Designing a minibinder against UPF0102 protein B0D78_09550

A binder at this site has to match several kinds of chemistry at once. The target, UPF0102 protein B0D78_09550 from Pyramidobacter, presents helices bearing aliphatic and aromatic side chains next to a strand whose backbone can form hydrogen bonds, with charged residues scattered around both. A 64-residue minibinder must cover the nonpolar surface while leaving the polar groups with suitable partners. All structures here are models of the target with its binder, and the outcomes are predicted from them, not measured.

Target sequence, possibly one domain of the protein: MGRLLKPARPAKDTESGILTQAERAFFLAKQRAAVGRWAEELAAAFLQARGLKILERNVRERFSELDLIALEGNVLVFVEVRCRRKNPVMSAQDSIGPLKWKRLVRGAELYTLRRRWRGEWRMDLVSVDVDHERWHLRWLRYLEMEGADDRGC

Starting binder sequence: MPKLSSETERRLLEILADLIEVFGEIFGGNAEDEEKVRRAARAALEQFLSDEDEITFDRSDLSE

The predicted pose of the binder on its target:
């Protein structure tokens, strides 16, 4: 497939464009999946435009899936890609729970061992937040989950 | 910073245009004409070529 799955438009000649609840739920689920794949392609293109070399995508490790693995100079960069509705209370970094964070770090460590990577590596986040007026892509380098976050809250 | 090839730039514009169209459908926006979508995709591409760590597309960019 050379292009992201484009959501089908509801038939405009249906009865005033009104959708049943089931049809609406199905349509939204398909669009979320398409937007997620587009978020990964957009993140990859964004990083490439900034000189990173994309090495692999959607790599399955034993207990995790690594979204993008890139190289910035001699530093191996594991990039998590998040696409979500904008949340005024929670930042994109905070939306990664401690359990998922530990799985991502473990996955990155296993990857470096299996590829015999001996250089520096780090975790980054690319988030795509959307609302009805805009979309907003952010790249957070050196993603960290430490400090006040680890108080069992 | 490496320049984007013409093929890479065209691919990015297609992705950005598709994303803009999906926003219209997901969030109940009006159908946009092709020129407005192309103009918005070009504006987003310019942010890709910047050194900024953020890119913002605003639907108001489709007006005028």
């Amino acid at each position: 497939m050379g292009r992201l799955l484009k959501p089908a438009r509801p038939a405009k000649d249906t009865e005033s464009g009104i959708l049943t609840q089931a049809e609406r739920a199905f349509f939204l689920a398909k669009q979320r999946a398409a937007v997620g794949r587009w978020a990964e392609e957009l993140a990859a293109a964004f990083l490439q435009a900034r000189g990173l070399k994309i090495l692999e995508r959607n790599v399955r490790e034993r207990f995790s899936e690594l979204d993008l693995i890139a190289l910035e100079g001699n530093v191996l960069v594991f990039v998590e890609v998040r696409c979500r509705r904008k949340n005024p209370v929670m930042s994109a970094q905070d939306s990664i729970g401690p359990l998922k964070w530990k799985r991502l770090v473990r996955g990155a460590e296993l990857y470096t061992l299996r590829r015999r990577w001996r250089g520096e590596w780090r975790m980054d986040l690319v988030s795509v937040d959307v609302d009805h007026e805009r979309w907003h892509l952010r790249w957070l380098r050196y993603l960290e989950m430490e400090g006040a976050d680890d108080r069992g809250c | 910073m490496p320049k984007l090839s013409s093929e890479t730039e065209r691919r990015l514009l297609e992705i950005l245009a598709d994303l803009i169209e999906v926003f219209g459908e997901i969030f109940g926006g009006n159908a946009e004409d092709e020129e407005k979508v192309r103009r918005a995709a070009r504006a987003a591409l310019e942010q890709f070529l910047s050194d900024e760590d953020e890119i913002t597309f605003d639907r108001s960019d489709l007006s005028e």

In the starting model, the binder's first helix lies against target W38, L42, A45 and W135, and its second helix and the following loop meet target R50. A short binder strand pairs with the target backbone at W135 and L137. Every substitution is in the binder, and each design is made from, and compared with, the running best, initially the starting sequence.

Design 1, L12F, scores below the running best. Binder L12, in the first helix, rests against target A45. The variant cannot be placed reliably, so its contacts are unknown, but a rigid aromatic ring may be too bulky where two helices approach so closely.

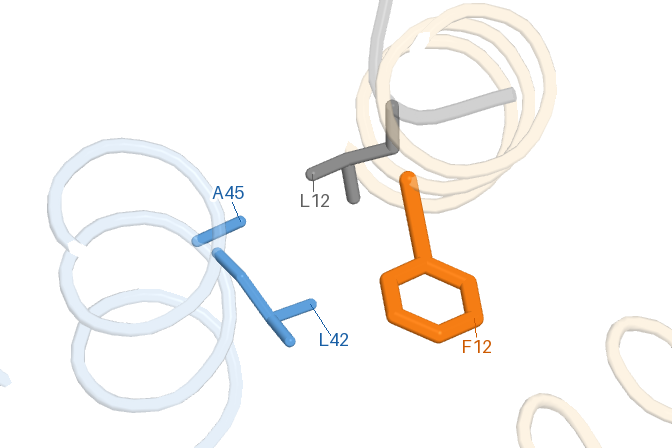
L12F near target L42 and A45, with the old side chain in gray, the new one in orange and target residues in blue. Throughout, dashed lines are the polar contacts of just the one model drawn; the text counts only contacts that most of the models share.

Design 2 makes the substitution D18V and ranks lower. Binder D18 lies against target W38, which might seem to invite a nonpolar partner. The model of the valine variant is too uncertain to show such a contact, and the cause of the loss is unclear.

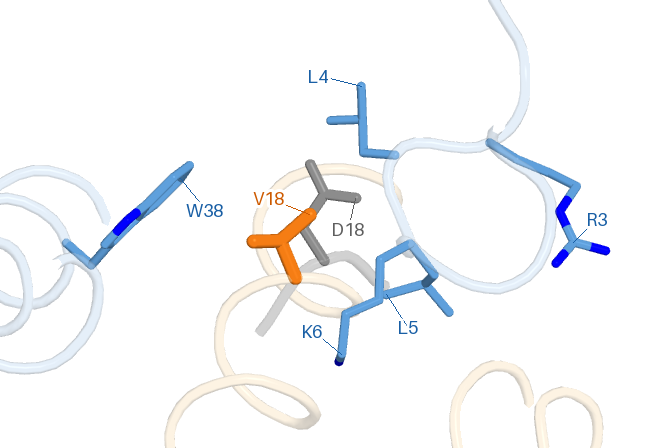
D18V with target W38 and residues R3 to K6.

Design 3, A44G, is predicted to be deleterious. Binder A44, in the second helix, only grazes target W135. No dependable complex emerges with glycine, which removes the methyl group and may also loosen the helix.

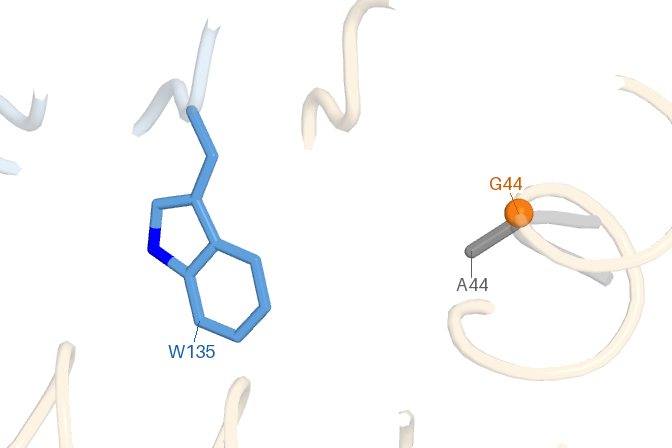
A44G beside target W135.

With Q47A in design 4, computed binding goes down. Binder Q47 hydrogen-bonds to target R50 through the backbone, which alanine could in principle also do. The variant's placement is uncertain, and the known contact does not explain the result.

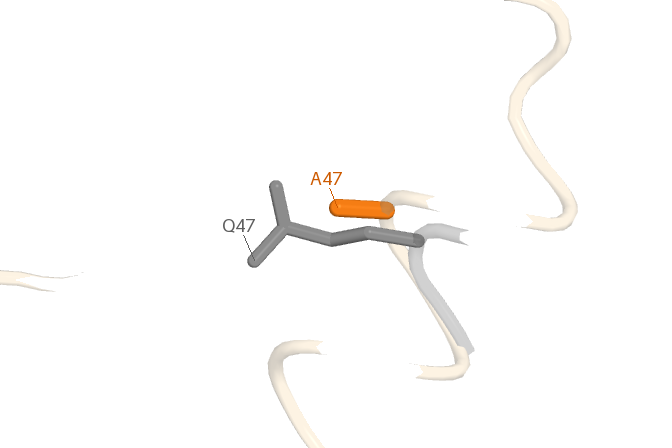
Q47A, with no target residue close enough to be drawn.

Design 5 carries L4F and scores below the running best. Binder L4, in the loop before the first helix, sits on target A49. Phenylalanine keeps the nonpolar character but gives no trustworthy pose, perhaps because its flat ring fits this spot less well.

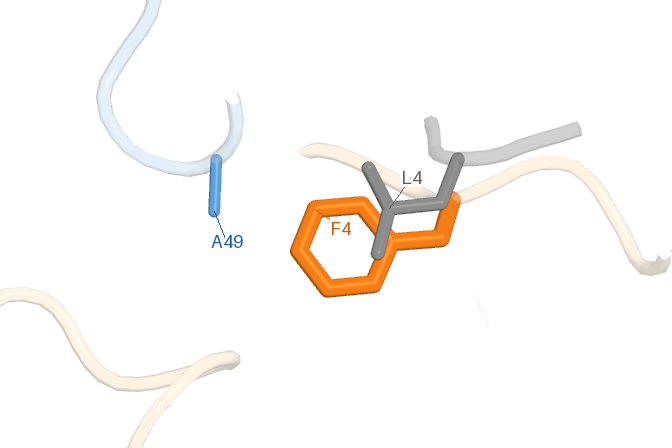
L4F next to target A49.

Design 6, E54Y, ranks lower. From the binder strand, E54 lies against target H136 and R138, making a hydrogen bond with the former and a salt bridge with the latter. Tyrosine removes the charge and adds a large ring, either of which could disturb this polar patch, though the model is too uncertain to say.

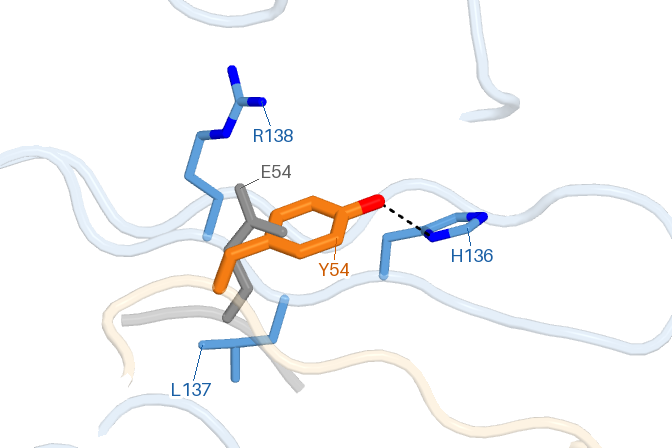
E54Y with target H136, L137 and R138.

Design 7 combines L19A, A44Y, D51A and R59D, and computed binding falls. Binder L19 contacts target W38 and W135, while binder R59 forms a backbone hydrogen bond with target E133. Binder A44 and D51 lightly brush target W135 and R50, respectively. With no reliable pose, lost tryptophan contact, crowding by tyrosine and a new negative charge near target E133 are all possible causes.

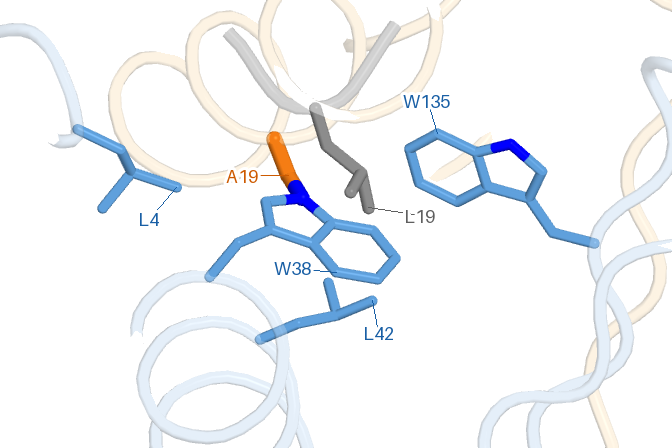
L19A among target L4, W38, L42 and W135.

Design 8, I55D, scores far below the running best. Binder I55 sets its side chain against target F46 and W135 while its backbone pairs with target L137. The variant does not settle into a credible complex. Aspartate would put a charge on an aromatic surface, and it is also a poor strand former.

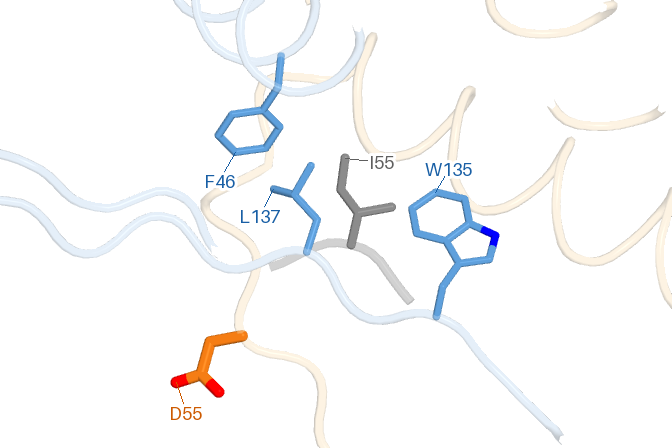
I55D laid onto the earlier design's pose, with target F46, W135 and L137.

With L12V in design 9, computed binding goes up sharply. Where leucine rested on target A45, valine makes only light contact with target L42 and A45. Further along the helix, binder I15 gains contact with target W38, binder L19 with target V35 and binder I26 with target L28, although binder F27 loses target V130. Together with L12F, this suggests that a smaller side chain lets the whole helix seat better. L12V is carried forward in the new running best.

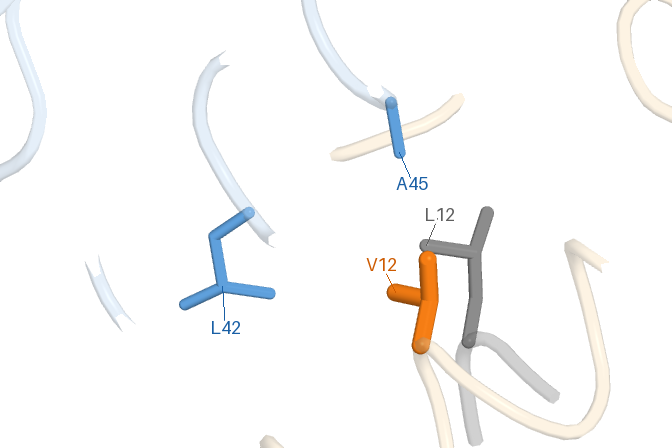
L12V near target L42 and A45.

Design 10 brings together L19Y, E25R, E54D and I55M and ranks far lower. In the running best, binder L19 meets target V35 and W38, binder E25 has no consistent partner, and binder E54 and I55 hold the strand against target H136, R138, F46 and W135. The variant has no convincing placement. Helix and strand both change, so the loss cannot be assigned to one substitution.

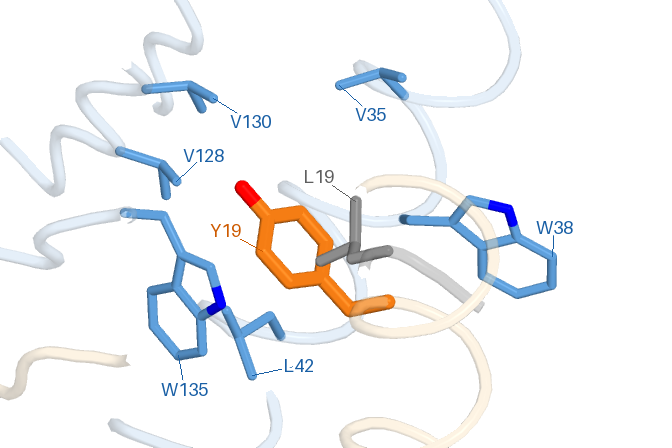
L19Y surrounded by target V35, W38, L42, V128, V130 and W135.

Design 11, F48I, is predicted to be neutral. Binder F48, in the second helix, spans target L42, A45 and F46. Isoleucine retains F46 and the backbone hydrogen bond to target R50. Binder L19 picks up target L42, while binder I26 loses target L28 and Q31. A smaller nonpolar residue apparently suffices here, but the running best keeps F48.

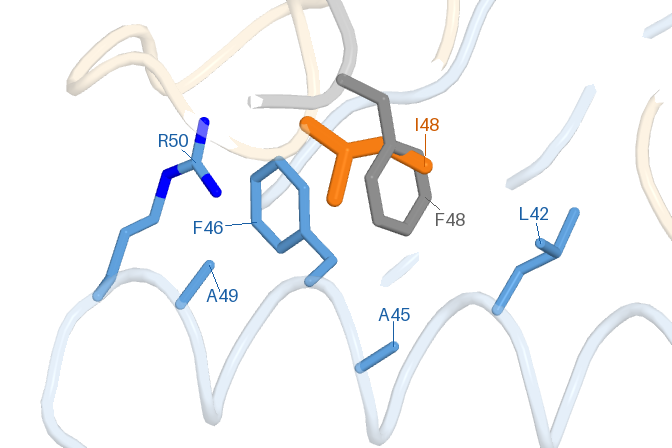
F48I with target L42, A45, F46, A49 and R50.

Design 12 makes the substitutions L19E, F23W, E54Q and D58S and scores above the running best. Binder F23 contacted target V130, whereas the larger W23 reaches target W38 and H132 through W135 and hydrogen-bonds to the backbone of target D131. Binder S58 replaces a like-charge approach to target E133 with a hydrogen bond, and binder Q54 preserves the contacts with target H136 and R138. Binder E19 stays against target W38, adding a backbone hydrogen bond, but comes close to the similarly charged target E41.

The pose shifts, bringing binder I26 and F27 onto target V35 and breaking the salt bridge between binder R11 and target E41. Broader aromatic contact and relief of repulsion at position 58 are plausible benefits, but neither is isolated. All four substitutions are carried forward.

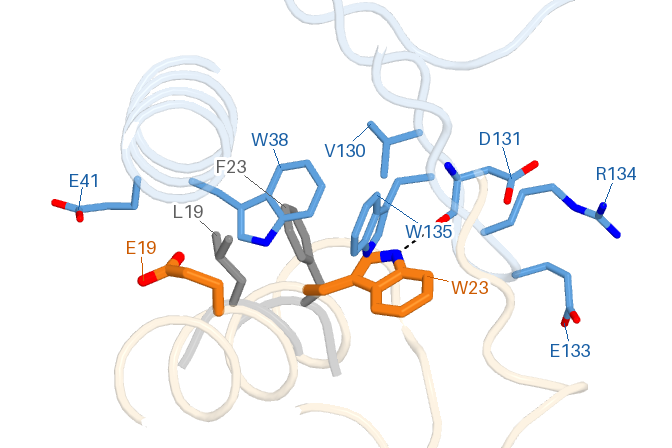
F23W and L19E, with the old binder laid onto the new pose, near target W38, E41, V130, D131 and E133 to W135.

Design 13, R59P, is predicted to be beneficial. Binder R59, in the short third helix, hydrogen-bonds to the backbone of target H132 and E133. Proline gives up those bonds and only skims E133, and the binder repositions. Binder T8 now meets target Q48 and A49, and binder E19 leaves target E41, hydrogen-bonding instead with target W38 and W135. The gain may come from this new seating, even though binder R11 approaches the like-charged target R57. R59P joins the running best.

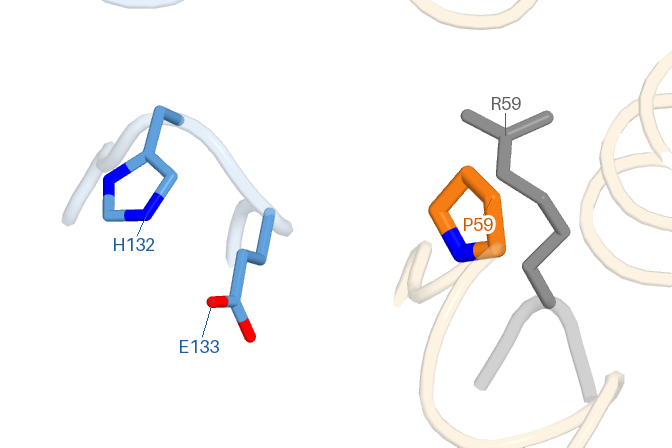
R59P beside target H132 and E133.

For design 14, with E25S, D51Q, E52Y and Q54R, computed binding drops steeply. Binder E25 and D51 have only marginal contact with target F27 and R50, respectively. Binder E52 makes a backbone hydrogen bond to target R50, and binder Q54 engages target H136 and R138. The new complex is poorly defined. Removing acids and adding arginine near this arginine-rich surface could be unfavorable, but the individual effects are unknown.

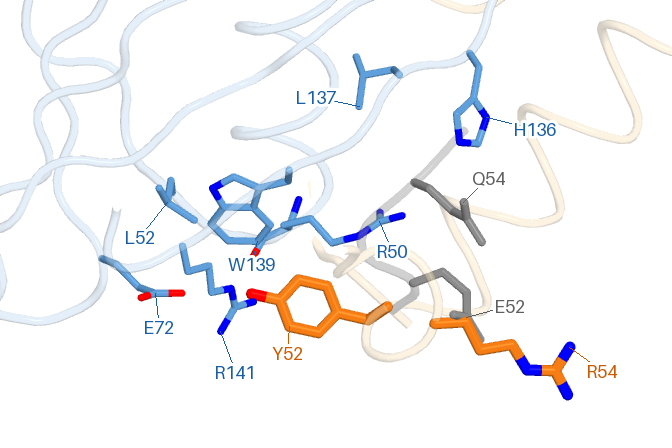
E52Y and Q54R laid onto the earlier design's pose, near target R50, H136, L137, W139 and R141.

Design 15, D53G, ranks much lower. Just before the binder strand, D53 lies against target W139, pairs with its backbone and forms a salt bridge with target R141. The glycine variant lacks a reliable pose. Losing the carboxylate and making the backbone more flexible probably unsettle the entry to the strand.

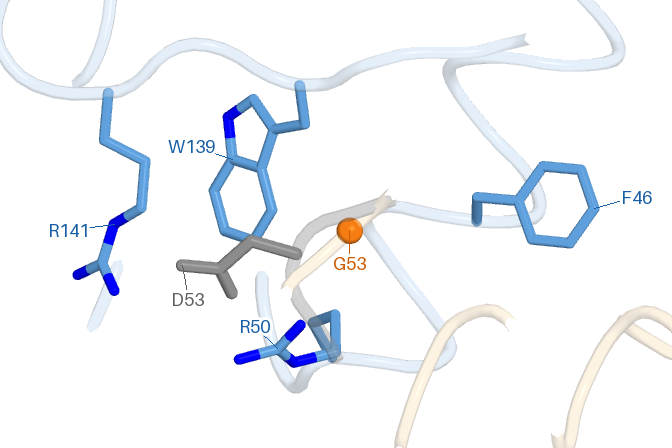
D53G with target F46, R50, W139 and R141.

Design 16 combines E19K, W23F, D51S and E52D and scores far below the running best. Binder K19 forms a salt bridge with target E41 but lacks the glutamate's contact with target W135. Binder F23 meets target W38, V130, E133 and W135, giving up the tryptophan's contacts with target L28, H132 and R134. Neither S51 nor D52 in the binder keeps a steady contact with target R50. The pose shifts and binder T8 leaves target Q48 and A49. The new salt bridge evidently does not offset the combined changes.

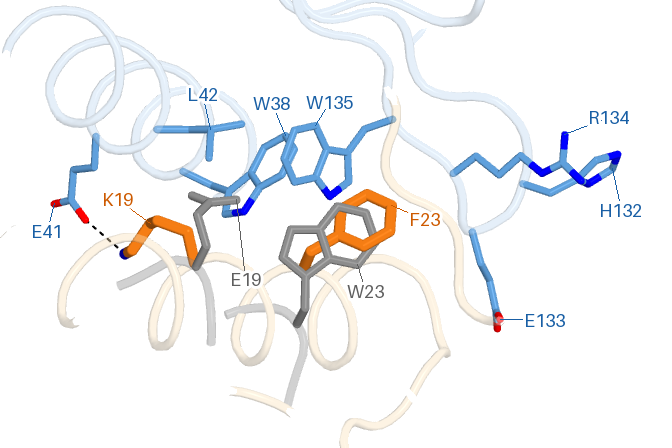
W23F and E19K, with the old binder laid onto the new pose, near target W38, E41, L42 and H132 to W135.

Design 17, A44L, is predicted to be strongly deleterious. Binder A44 has no persistent target contact in the running best, and leucine reaches target W135. However, the binder moves, T8 loses target Q48 and A49, and binder E19 returns toward target E41. The added bulk seems to displace the binder from its preferred seating. Given the earlier loss with glycine, alanine looks well sized here.

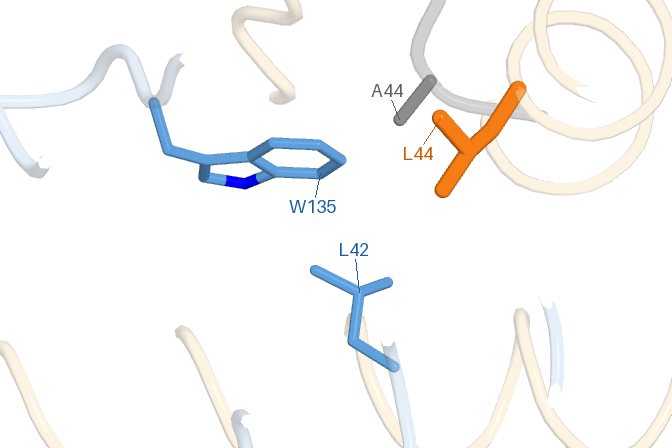
A44L near target L42 and W135.

With E19R in design 18, computed binding goes down by a large margin. Binder E19 lies against target W38 and W135 and hydrogen-bonds with both. Arginine contacts target W38 and E41, with a backbone hydrogen bond to W38, but misses W135. Again the pose shifts and binder T8 loses its partners. Glutamate can accept hydrogen bonds from tryptophan rings, while arginine's side chain is a donor, which may explain the preference.

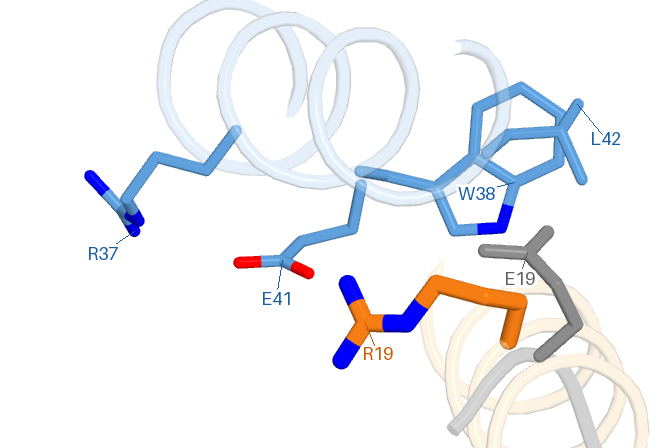
E19R, with the old binder laid onto the new pose, near target R37, W38, E41 and L42.

Design 19, I55V, ranks far lower. Binder I55 nestles against target F46, W135 and L137 and pairs with the backbone of L137. Valine is also nonpolar and well suited to strands, yet the variant cannot be docked with confidence. Being one carbon smaller, it may leave this pocket underfilled.

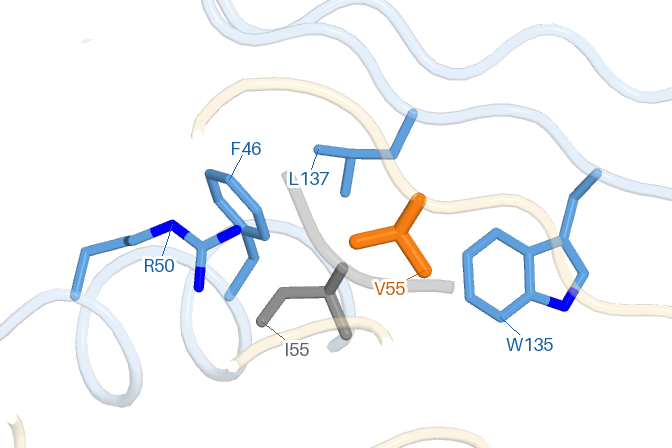
I55V with target F46, R50, W135 and L137.

The best design overall is design 13, which carries L12V, L19E, F23W, E54Q, D58S and R59P. It ranks far higher than the starting binder, and its interface is predicted with confidence.

Final binder sequence: MPKLSSETERRVLEILADEIEVWGEIFGGNAEDEEKVRRAARAALEQFLSDEDQITFSPSDLSE

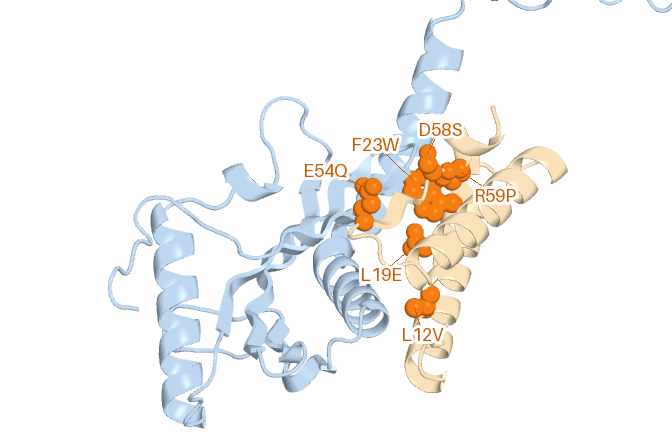
The whole final complex, with the target in pale blue, the binder in pale orange and side chains that differ from the start as orange spheres.

The predictions favor a binder that pairs a strand with target W135 to W139 and seats a helix alongside. On the strand side, they favor isoleucine at binder position 55 against target F46, W135 and L137, and aspartate at 53 facing target R141. Binder F57 continues the pairing, and the backbone around positions 47 to 52 holds target R50. Position 48 accepts phenylalanine or isoleucine, and position 54 accommodates glutamate or glutamine beside target H136 and R138.

Along the first helix, the models prefer a compact valine at binder position 12 and, in the final pose, glutamate at 19 to hydrogen-bond with target W38 and W135. Tryptophan at 23 covers target H132 to R134, although it and serine at 58 are supported only as part of a combined change. Proline at 59 is favored, apparently through the pose it permits, and alanine is preferred at 44. The predictions argue against aromatic bulk at binder positions 4, 12 and 54, a positive charge at 19, leucine at 44, glycine at 44 or 53, and a smaller or charged residue at 55.